# Side-chain requirements of a nanobody against bacterial tRNA-specific adenosine deaminase

A surface that mixes exposed hydrocarbon with charge poses a double problem: a binder must cover the nonpolar groups without depriving their polar neighbours of partners. The site studied here, on a bacterial tRNA-specific adenosine deaminase, is such a surface. It is largely helical, with leucine, tryptophan and phenylalanine lying among lysines and glutamates. The binder was a 115-residue nanobody. All structures were computed, and all effects on binding were inferred from those models rather than measured.

Target sequence: MRSDFDEKFMRHALSLADKAESLGEIPVGAVLVDSEGNILGEGWNFSITENDPTAHAEIVALRNAAKKVQNYRLLNTTLYVTLEPCTMCAGAILHSRIQRLVFGASDYKTGAVGSRFHFLMIIK

Starting nanobody: QVQLQESGGGLVQPGGSLRLSCAASGSIFSSYAMGWYRQPPGKQREWVATIRKGGGTNYADSVKGRFAISRDNAKNTVYLQMNDLKPEDTAVYYCNAVNMYSNSWGQGTQVTVSS

The predicted pose of the binder on its target:
């Protein structure tokens, strides 16, 4: 149930990490999902592409979601990201008021072996 | 929304060359990183090459040294020069445009490498 939901969207985030890799970026992807399973925002690493040291997958996903819902507070959402967020992204995550953060390791994509991820926190 | 139209596909013998083009319209082309993907018969779409806004390129190992991606921002066009073509390069080739806000695909152009 929740674990199936989380695996689905972590696989989606992994597909975004592949797009980052194709651009010569560090292969990190992120997706923000609401409580009903709708994707509110997607992101992957754009630091090299945009010459922007803050354009991490998490930041891009949060910005896209905030623009879509027209609100910087992203209540009752879960952020899926393929790598543990850095200090900058953790700060952005806290400001965004998301409910849950799910993250994985950079080498999760291993053929027939299923995705593995860590649950870091629930933000009240 | 950027709209993408590929062209230049066709039938070619092994060892031959083709140049694919992708014309973009409906948005600011220079704001996108551009890429080529391909879908071989009965297989999933796979990445081929990418060119960033500033001109930096990246290639899949299977095409490195044989394919060259380039862009002309004045003509809103991205190109894929394909040299030393092999039967395994047979696929529908898709143009892709991405930035932080969008991810757009063309309709595809068929490339067939056959004796």

Numbering is sequential along each chain and follows no antibody scheme. Each variant was made from the baseline, the best design up to that point, and compared with it. All mutations were in the binder.

## 1. Ile28Thr + Met100Pro

Ile28, in CDR1, had no steady contact with the target. Met100, in CDR3, lay against target Phe46, Glu50 and Val60, and its backbone hydrogen-bonded to target Asn64. The predicted effect of the pair on binding was strongly negative. The variant could not be placed reliably on the target. Proline was the likelier cause, since it shortens the side chain and constrains the backbone, but this variant did not separate the mutations.

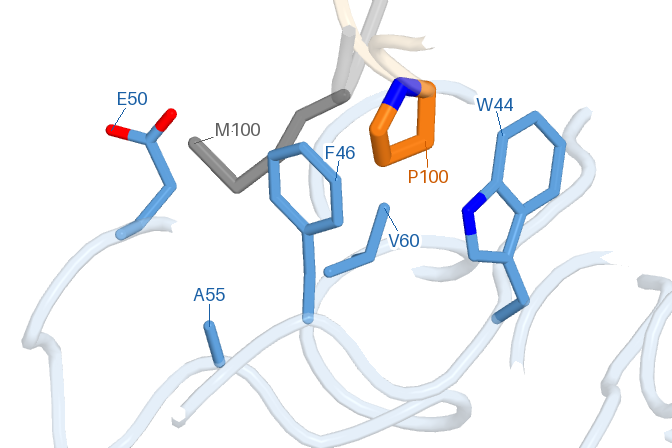
Met100Pro near target Phe46, Glu50 and Val60, with the old side chain gray, the new one orange and target residues blue. In every panel, a dashed line is a polar contact in that particular model; the discussion ignores those that don't recur across predictions.

## 2. Val98Tyr

Val98, in CDR3, rested against target Leu23 and Trp44. Modelled binding was greatly diminished by tyrosine, and no credible complex emerged. A space suited to valine probably could not accommodate a phenol ring.

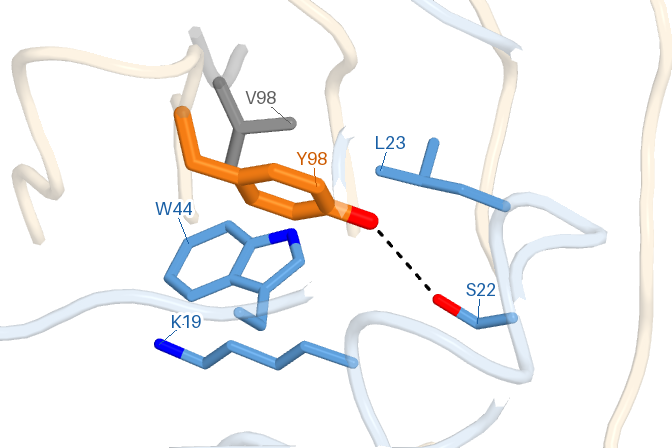
Val98Tyr beside target Leu23 and Trp44.

## 3. Asn103Val

Asn103, in CDR3, only grazed target Lys19 and Trp44. Valine was predicted to leave the nanobody a far poorer binder, with no dependable orientation. Such faint contacts hardly explained the loss, although a polar group may be preferred near the lysine.

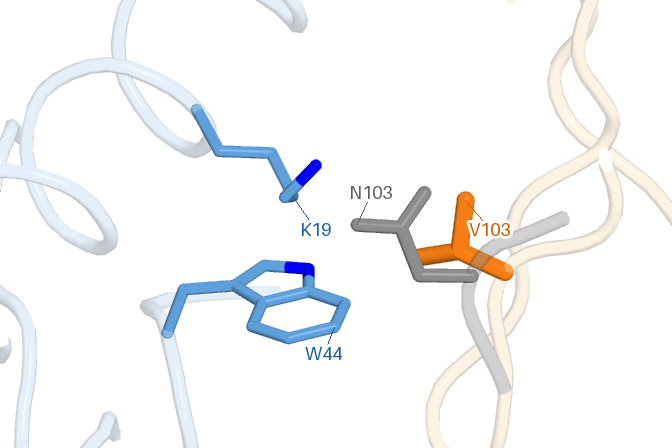
Asn103Val beside target Lys19 and Trp44.

## 4. Arg52Met + Tyr101Met

Arg52, in CDR2, hydrogen-bonded to the backbone of target Leu23, while Tyr101, in CDR3, brushed target Asn64 and Lys67. The double variant was expected to adhere less well than the baseline, and its placement was uncertain. Methionine cannot replace arginine as a side-chain hydrogen-bond donor, though either mutation could have been responsible.

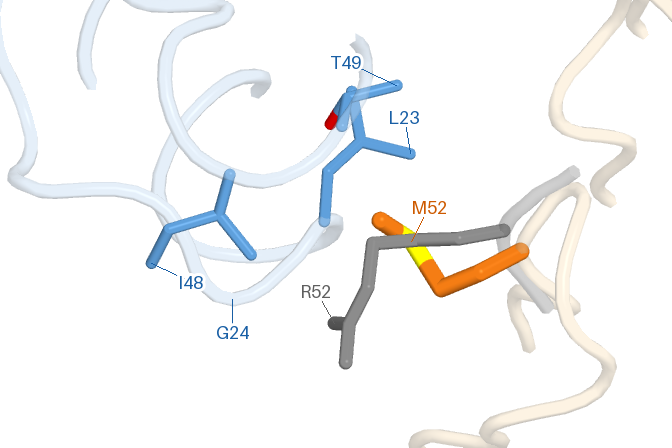
Arg52Met near target Leu23, Ile48 and Thr49.

## 5. Arg52Tyr

Here Arg52, with its bond to the target Leu23 backbone, was replaced alone. Predicted affinity turned out lower, and no binding mode was well supported. Tyrosine can donate a hydrogen bond, so arginine's charge or flexible reach may also have mattered.

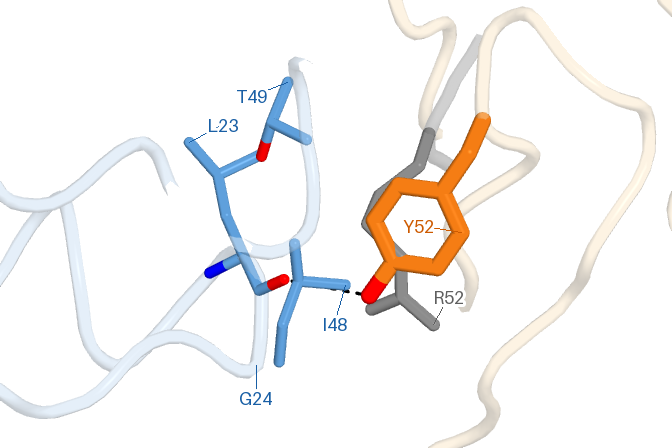
Arg52Tyr near target Leu23, Gly24, Ile48 and Thr49.

## 6. Asn99Ser

Asn99, in CDR3, made only glancing contact with target Phe46. The computed effect of serine was essentially neutral. It skimmed the same ring, suggesting that either small polar residue sufficed at this peripheral position. The starting design remained the baseline.

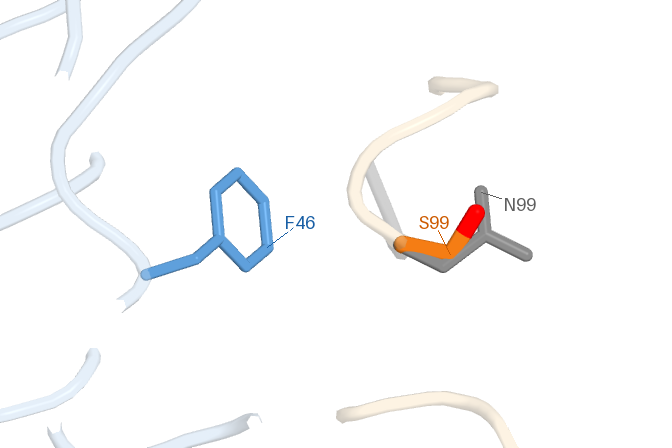
Asn99Ser beside target Phe46.

## 7. Arg52Val + Asn99Tyr

These mutations replaced the arginine bonded to target Leu23 and the asparagine at the edge of target Phe46. Predicted binding was severely diminished, and the models gave no trustworthy arrangement. Valine lacks arginine's reach and polarity, while tyrosine may have crowded CDR3; their contributions could not be separated.

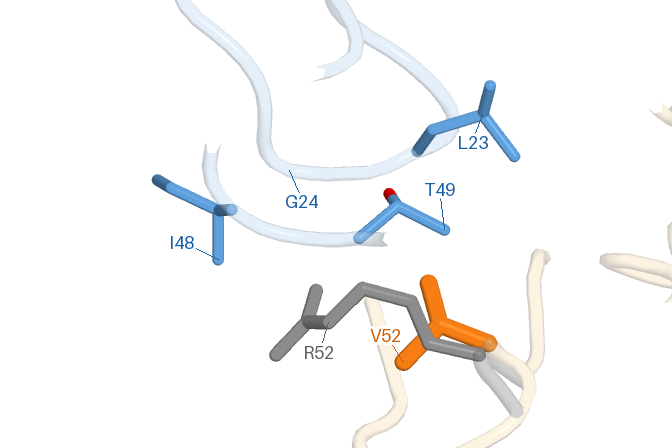
Arg52Val near target Leu23, Ile48 and Thr49.

## 8. Met100Pro

Met100, which touched target Phe46, Glu50, Val60 and Asn64, was now mutated alone. Proline was predicted to make a poorer binder, again without a reliable placement. It was therefore harmful even without Ile28Thr, plausibly because it removed both the long nonpolar side chain and the backbone NH.

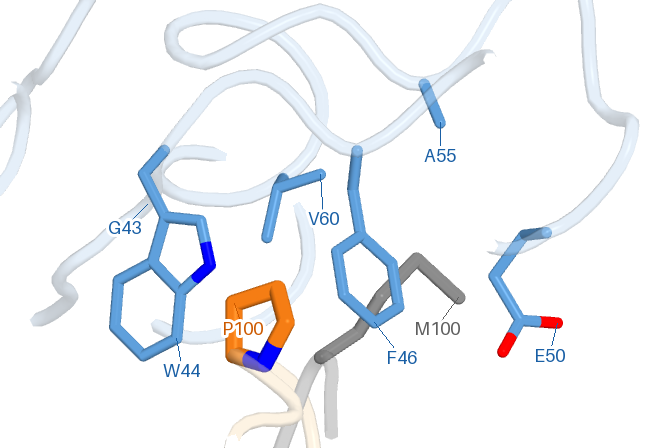
Met100Pro near target Trp44, Phe46, Glu50 and Val60.

## 9. Asn103Gly

Asn103, at the fringe of target Lys19 and Trp44, lost its side chain entirely. The variant was expected to hold the target far less well than the baseline, and no convincing complex formed. Glycine may have loosened the loop, but its resemblance in outcome to valine also suggested a need for polarity here.

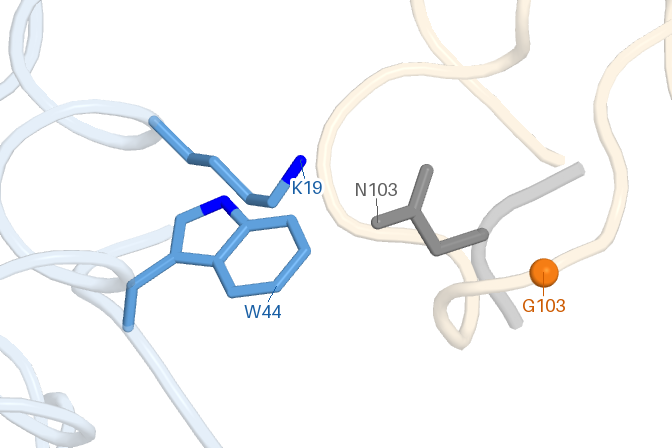
Asn103Gly, superposed on the baseline's pose, beside target Lys19 and Trp44.

## 10. Thr50Tyr + Tyr101Phe

Thr50, in CDR2, lay against target Ser22 and Leu23 and hydrogen-bonded to the Ser22 backbone. Tyr101 lightly touched target Asn64 and Lys67. Computed affinity turned out higher, and both mutations entered the baseline.

Tyr50 kept the packing but exchanged the backbone bond for one to target Lys19, while Phe101 remained marginal. The larger ring may have covered the helix better, although neither mutation was tested alone.

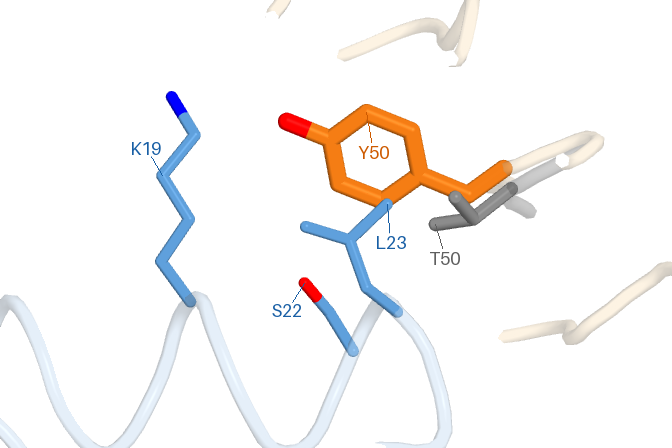
Thr50Tyr beside target Lys19, Ser22 and Leu23.

## 11. Phe101Asn

Phe101 had only slight contact with target Asn64 and Lys67. The predicted effect of asparagine was positive, and it was carried forward. Its contacts were equally slight and did not explain the gain. A small amide may simply have suited these polar neighbours better than a largely unburied ring.

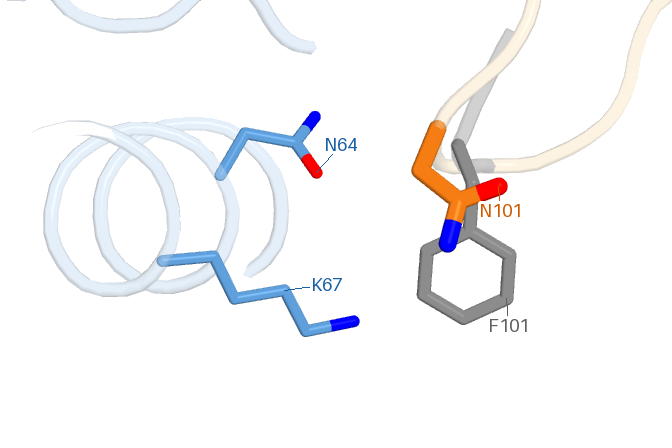
Phe101Asn beside target Asn64 and Lys67.

## 12. Tyr50Asn

Tyr50 covered target Ser22 and Leu23 and hydrogen-bonded to target Lys19. Modelled binding was sharply diminished by asparagine. Asn50 bonded to both the backbone and side chain of Ser22 and still touched Leu23. However, binder Arg52 lost the packing it had by then acquired on target Ile48 and Thr49, and binder Asn58 lost its bond to the target Glu21 backbone. The new bonds apparently could not compensate for the ring.

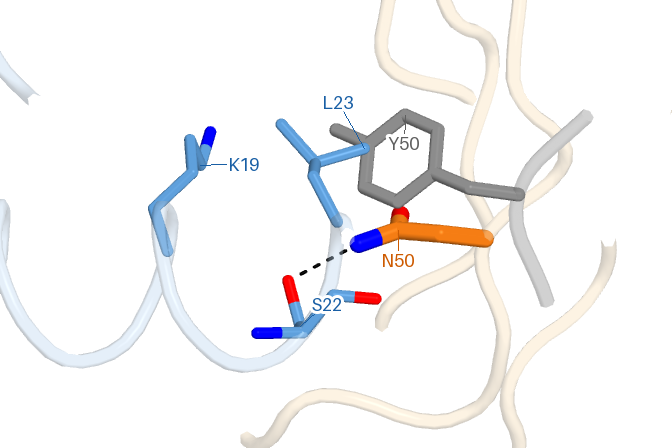
Tyr50Asn beside target Lys19, Ser22 and Leu23.

## 13. Asn103Glu

Asn103 still lay at the margin of target Lys19 and Trp44. Glutamate was predicted to make the nanobody a better binder, and it joined Tyr50 and Asn101 in the baseline.

Glu103 formed a salt bridge with Lys19, while binder Tyr50 and Asn96 gave up their hydrogen bonds to that lysine. A complementary charge seemed to be worth more than those neutral partners. This also fitted the earlier losses with valine and glycine, whose side chains offer lysine no polar partner.

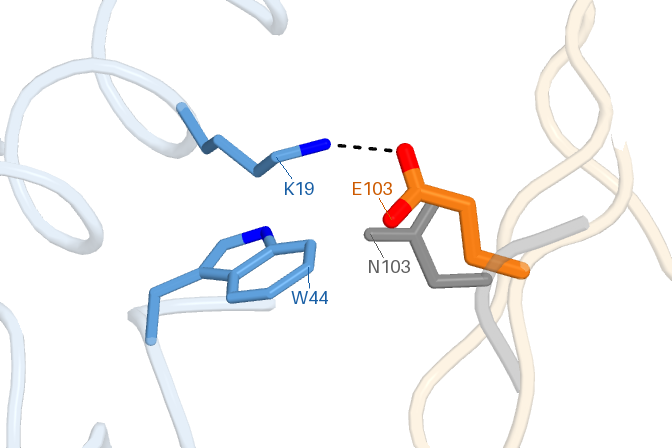
Asn103Glu beside target Lys19 and Trp44.

## 14. Val98Tyr

Val98, still seated against target Leu23 and Trp44, was mutated in the new baseline. The variant was expected to adhere far less well and could not be positioned with confidence. The same result in both backgrounds supported a size limit at this position.

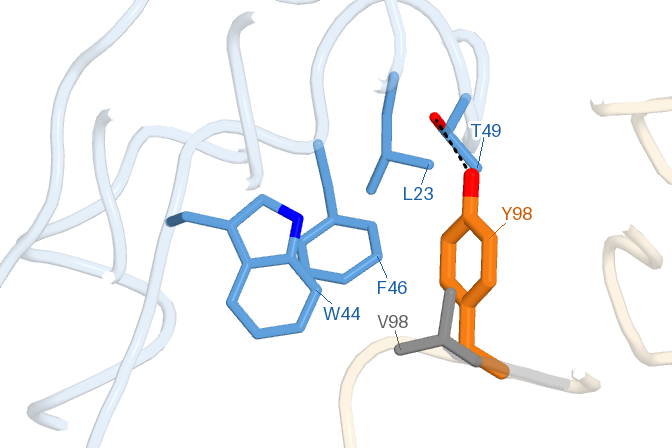
Val98Tyr near target Leu23, Trp44 and Phe46.

## 15. Arg52Tyr

Arg52 now lay along target Ile48 and Thr49 while bonding to the target Leu23 backbone. Predicted affinity following the mutation was much lower. Tyr52 kept the bond but packed against Leu23 instead. Binder Asn58 lost its bond to target Glu21, and binder Val98 gained contact with target Phe46. The rigid ring probably shifted the interface, so preserving the Leu23 bond was not enough.

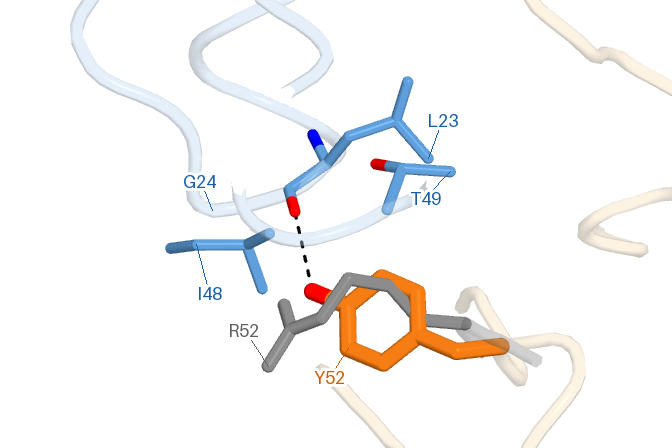
Arg52Tyr near target Leu23, Ile48 and Thr49.

## 16. Ala33Thr

Ala33, in CDR1, just reached target Leu23 and Thr49. The computed effect of threonine was strongly negative. Its own contacts were similarly faint, but binder Asn58 lost its bond to the target Glu21 backbone. The branched side chain may have displaced neighbouring CDR2, though the contacts gave little explanation for so large a loss.

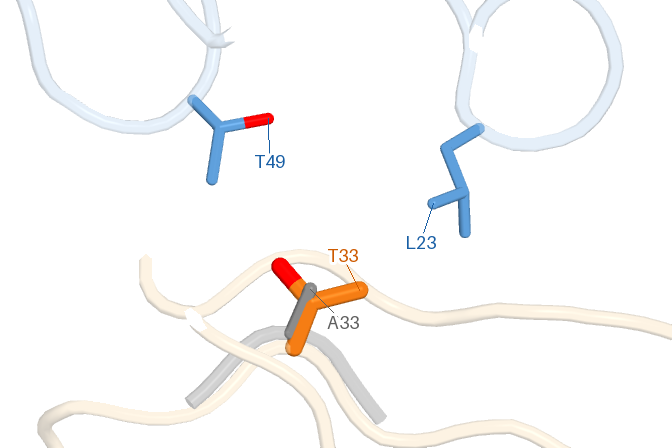
Ala33Thr beside target Leu23 and Thr49.

## 17. Arg52Tyr + Asn101His

Arg52 engaged target Leu23, Ile48 and Thr49, and in this baseline Asn101 hydrogen-bonded to target Asn64. Predicted binding was greatly diminished by the pair. Tyr52 bonded to the backbone of target Leu23 and Gly24 and packed on Leu23 in place of Ile48 and Thr49. His101 merely brushed Asn64, and binder Val98 again met target Phe46. Because Arg52Tyr alone was very damaging, the cost of histidine remained unknown.

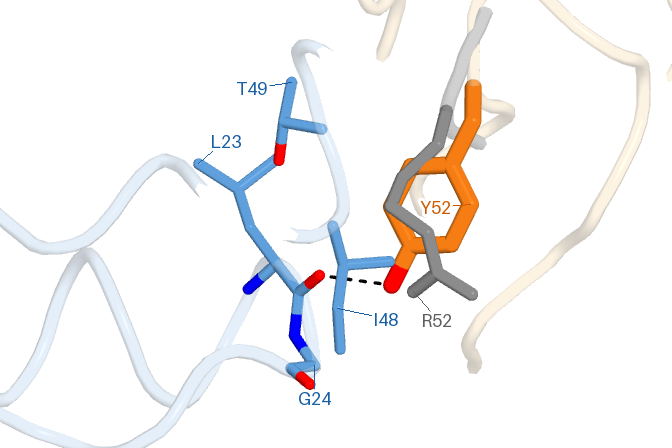
Arg52Tyr near target Leu23, Gly24, Ile48 and Thr49.

## 18. Tyr50Asn + Arg52Tyr

Tyr50 lay over target Ser22 and Leu23, and Arg52 spanned target Leu23, Ile48 and Thr49. Together the mutations were predicted to give a far poorer binder. Asn50 touched only Leu23, whereas Tyr52 reproduced arginine's contacts. Binder Asn58 lost its bonds to the backbone of target Glu21 and Ser22. New contacts from binder Trp47, Val98 and Met100, to target Ser22, Phe46 and Glu50 respectively, did not compensate. Moving the ring within CDR2 appeared to rearrange the interface unproductively.

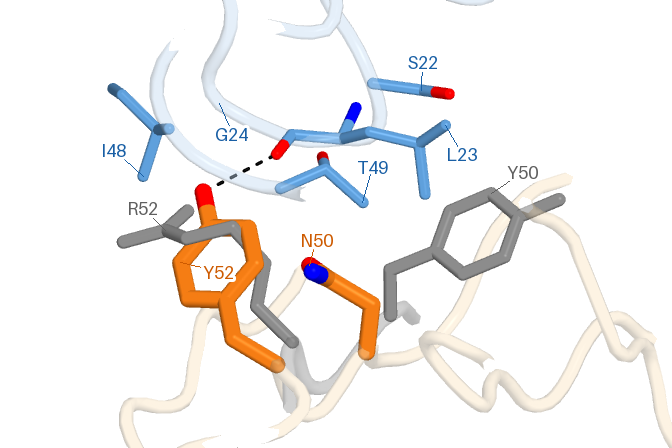
Tyr50Asn + Arg52Tyr near target Ser22, Leu23, Ile48 and Thr49.

## 19. Tyr50Asn

With Glu103 present, Tyr50 packed against target Ser22 and Leu23 without bonding to target Lys19. The asparagine variant was expected to hold the target less well than the baseline. Asn50 touched both residues and hydrogen-bonded to Ser22, but binder Val98 lost contact with Leu23. Tyrosine was thus preferred even without its lysine bond, suggesting that the ring's bulk was itself useful.

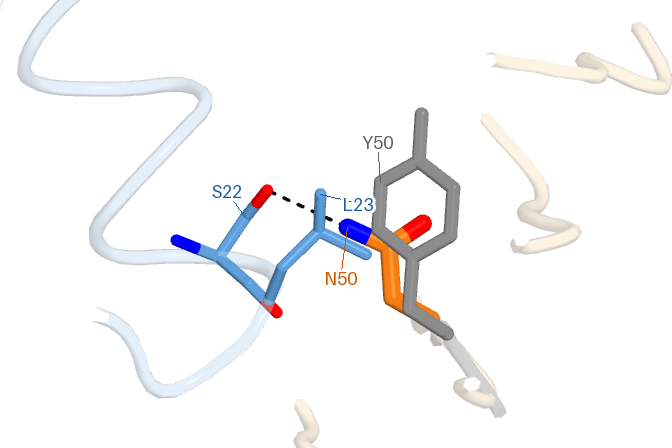
Tyr50Asn beside target Ser22 and Leu23.

## The resulting design and the requirements of the site

The best design was variant 13, carrying Thr50Tyr + Tyr101Asn + Asn103Glu. It was predicted to bind far better than the starting nanobody, although its modelled interface was only moderately certain.

Final nanobody: QVQLQESGGGLVQPGGSLRLSCAASGSIFSSYAMGWYRQPPGKQREWVAYIRKGGGTNYADSVKGRFAISRDNAKNTVYLQMNDLKPEDTAVYYCNAVNMNSESWGQGTQVTVSS

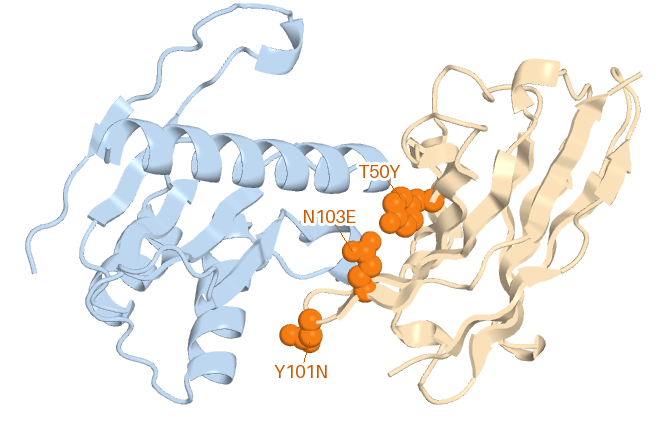
The whole final complex, with the target pale blue, the binder pale orange and the side chains that differ from the start as orange spheres.

The predictions favored close nonpolar packing bordered by matched polar groups. On the binder, this meant an aromatic ring at position 50 over target Ser22 and Leu23, a compact hydrophobe at 98 against target Leu23 and Trp44, and a flexible methionine at 100 across target Phe46, Glu50 and Val60. Around these, they favored arginine at 52 reaching the target Leu23 backbone, a small amide at 101 beside target Asn64, and a carboxylate at 103 paired with target Lys19. Binder Trp47 against target Ser22, Lys53 salt-bridged to target Glu50, and Asn58 bonded to the target Glu21 and Ser22 backbone also supported the modelled interface, but were never varied.

The predictions tolerated serine at binder position 99. They disfavored added bulk at 33 or 98, proline at 100, valine or glycine at 103, every tested replacement of Arg52, and trading the ring at 50 for a small amide, even when that added hydrogen bonds.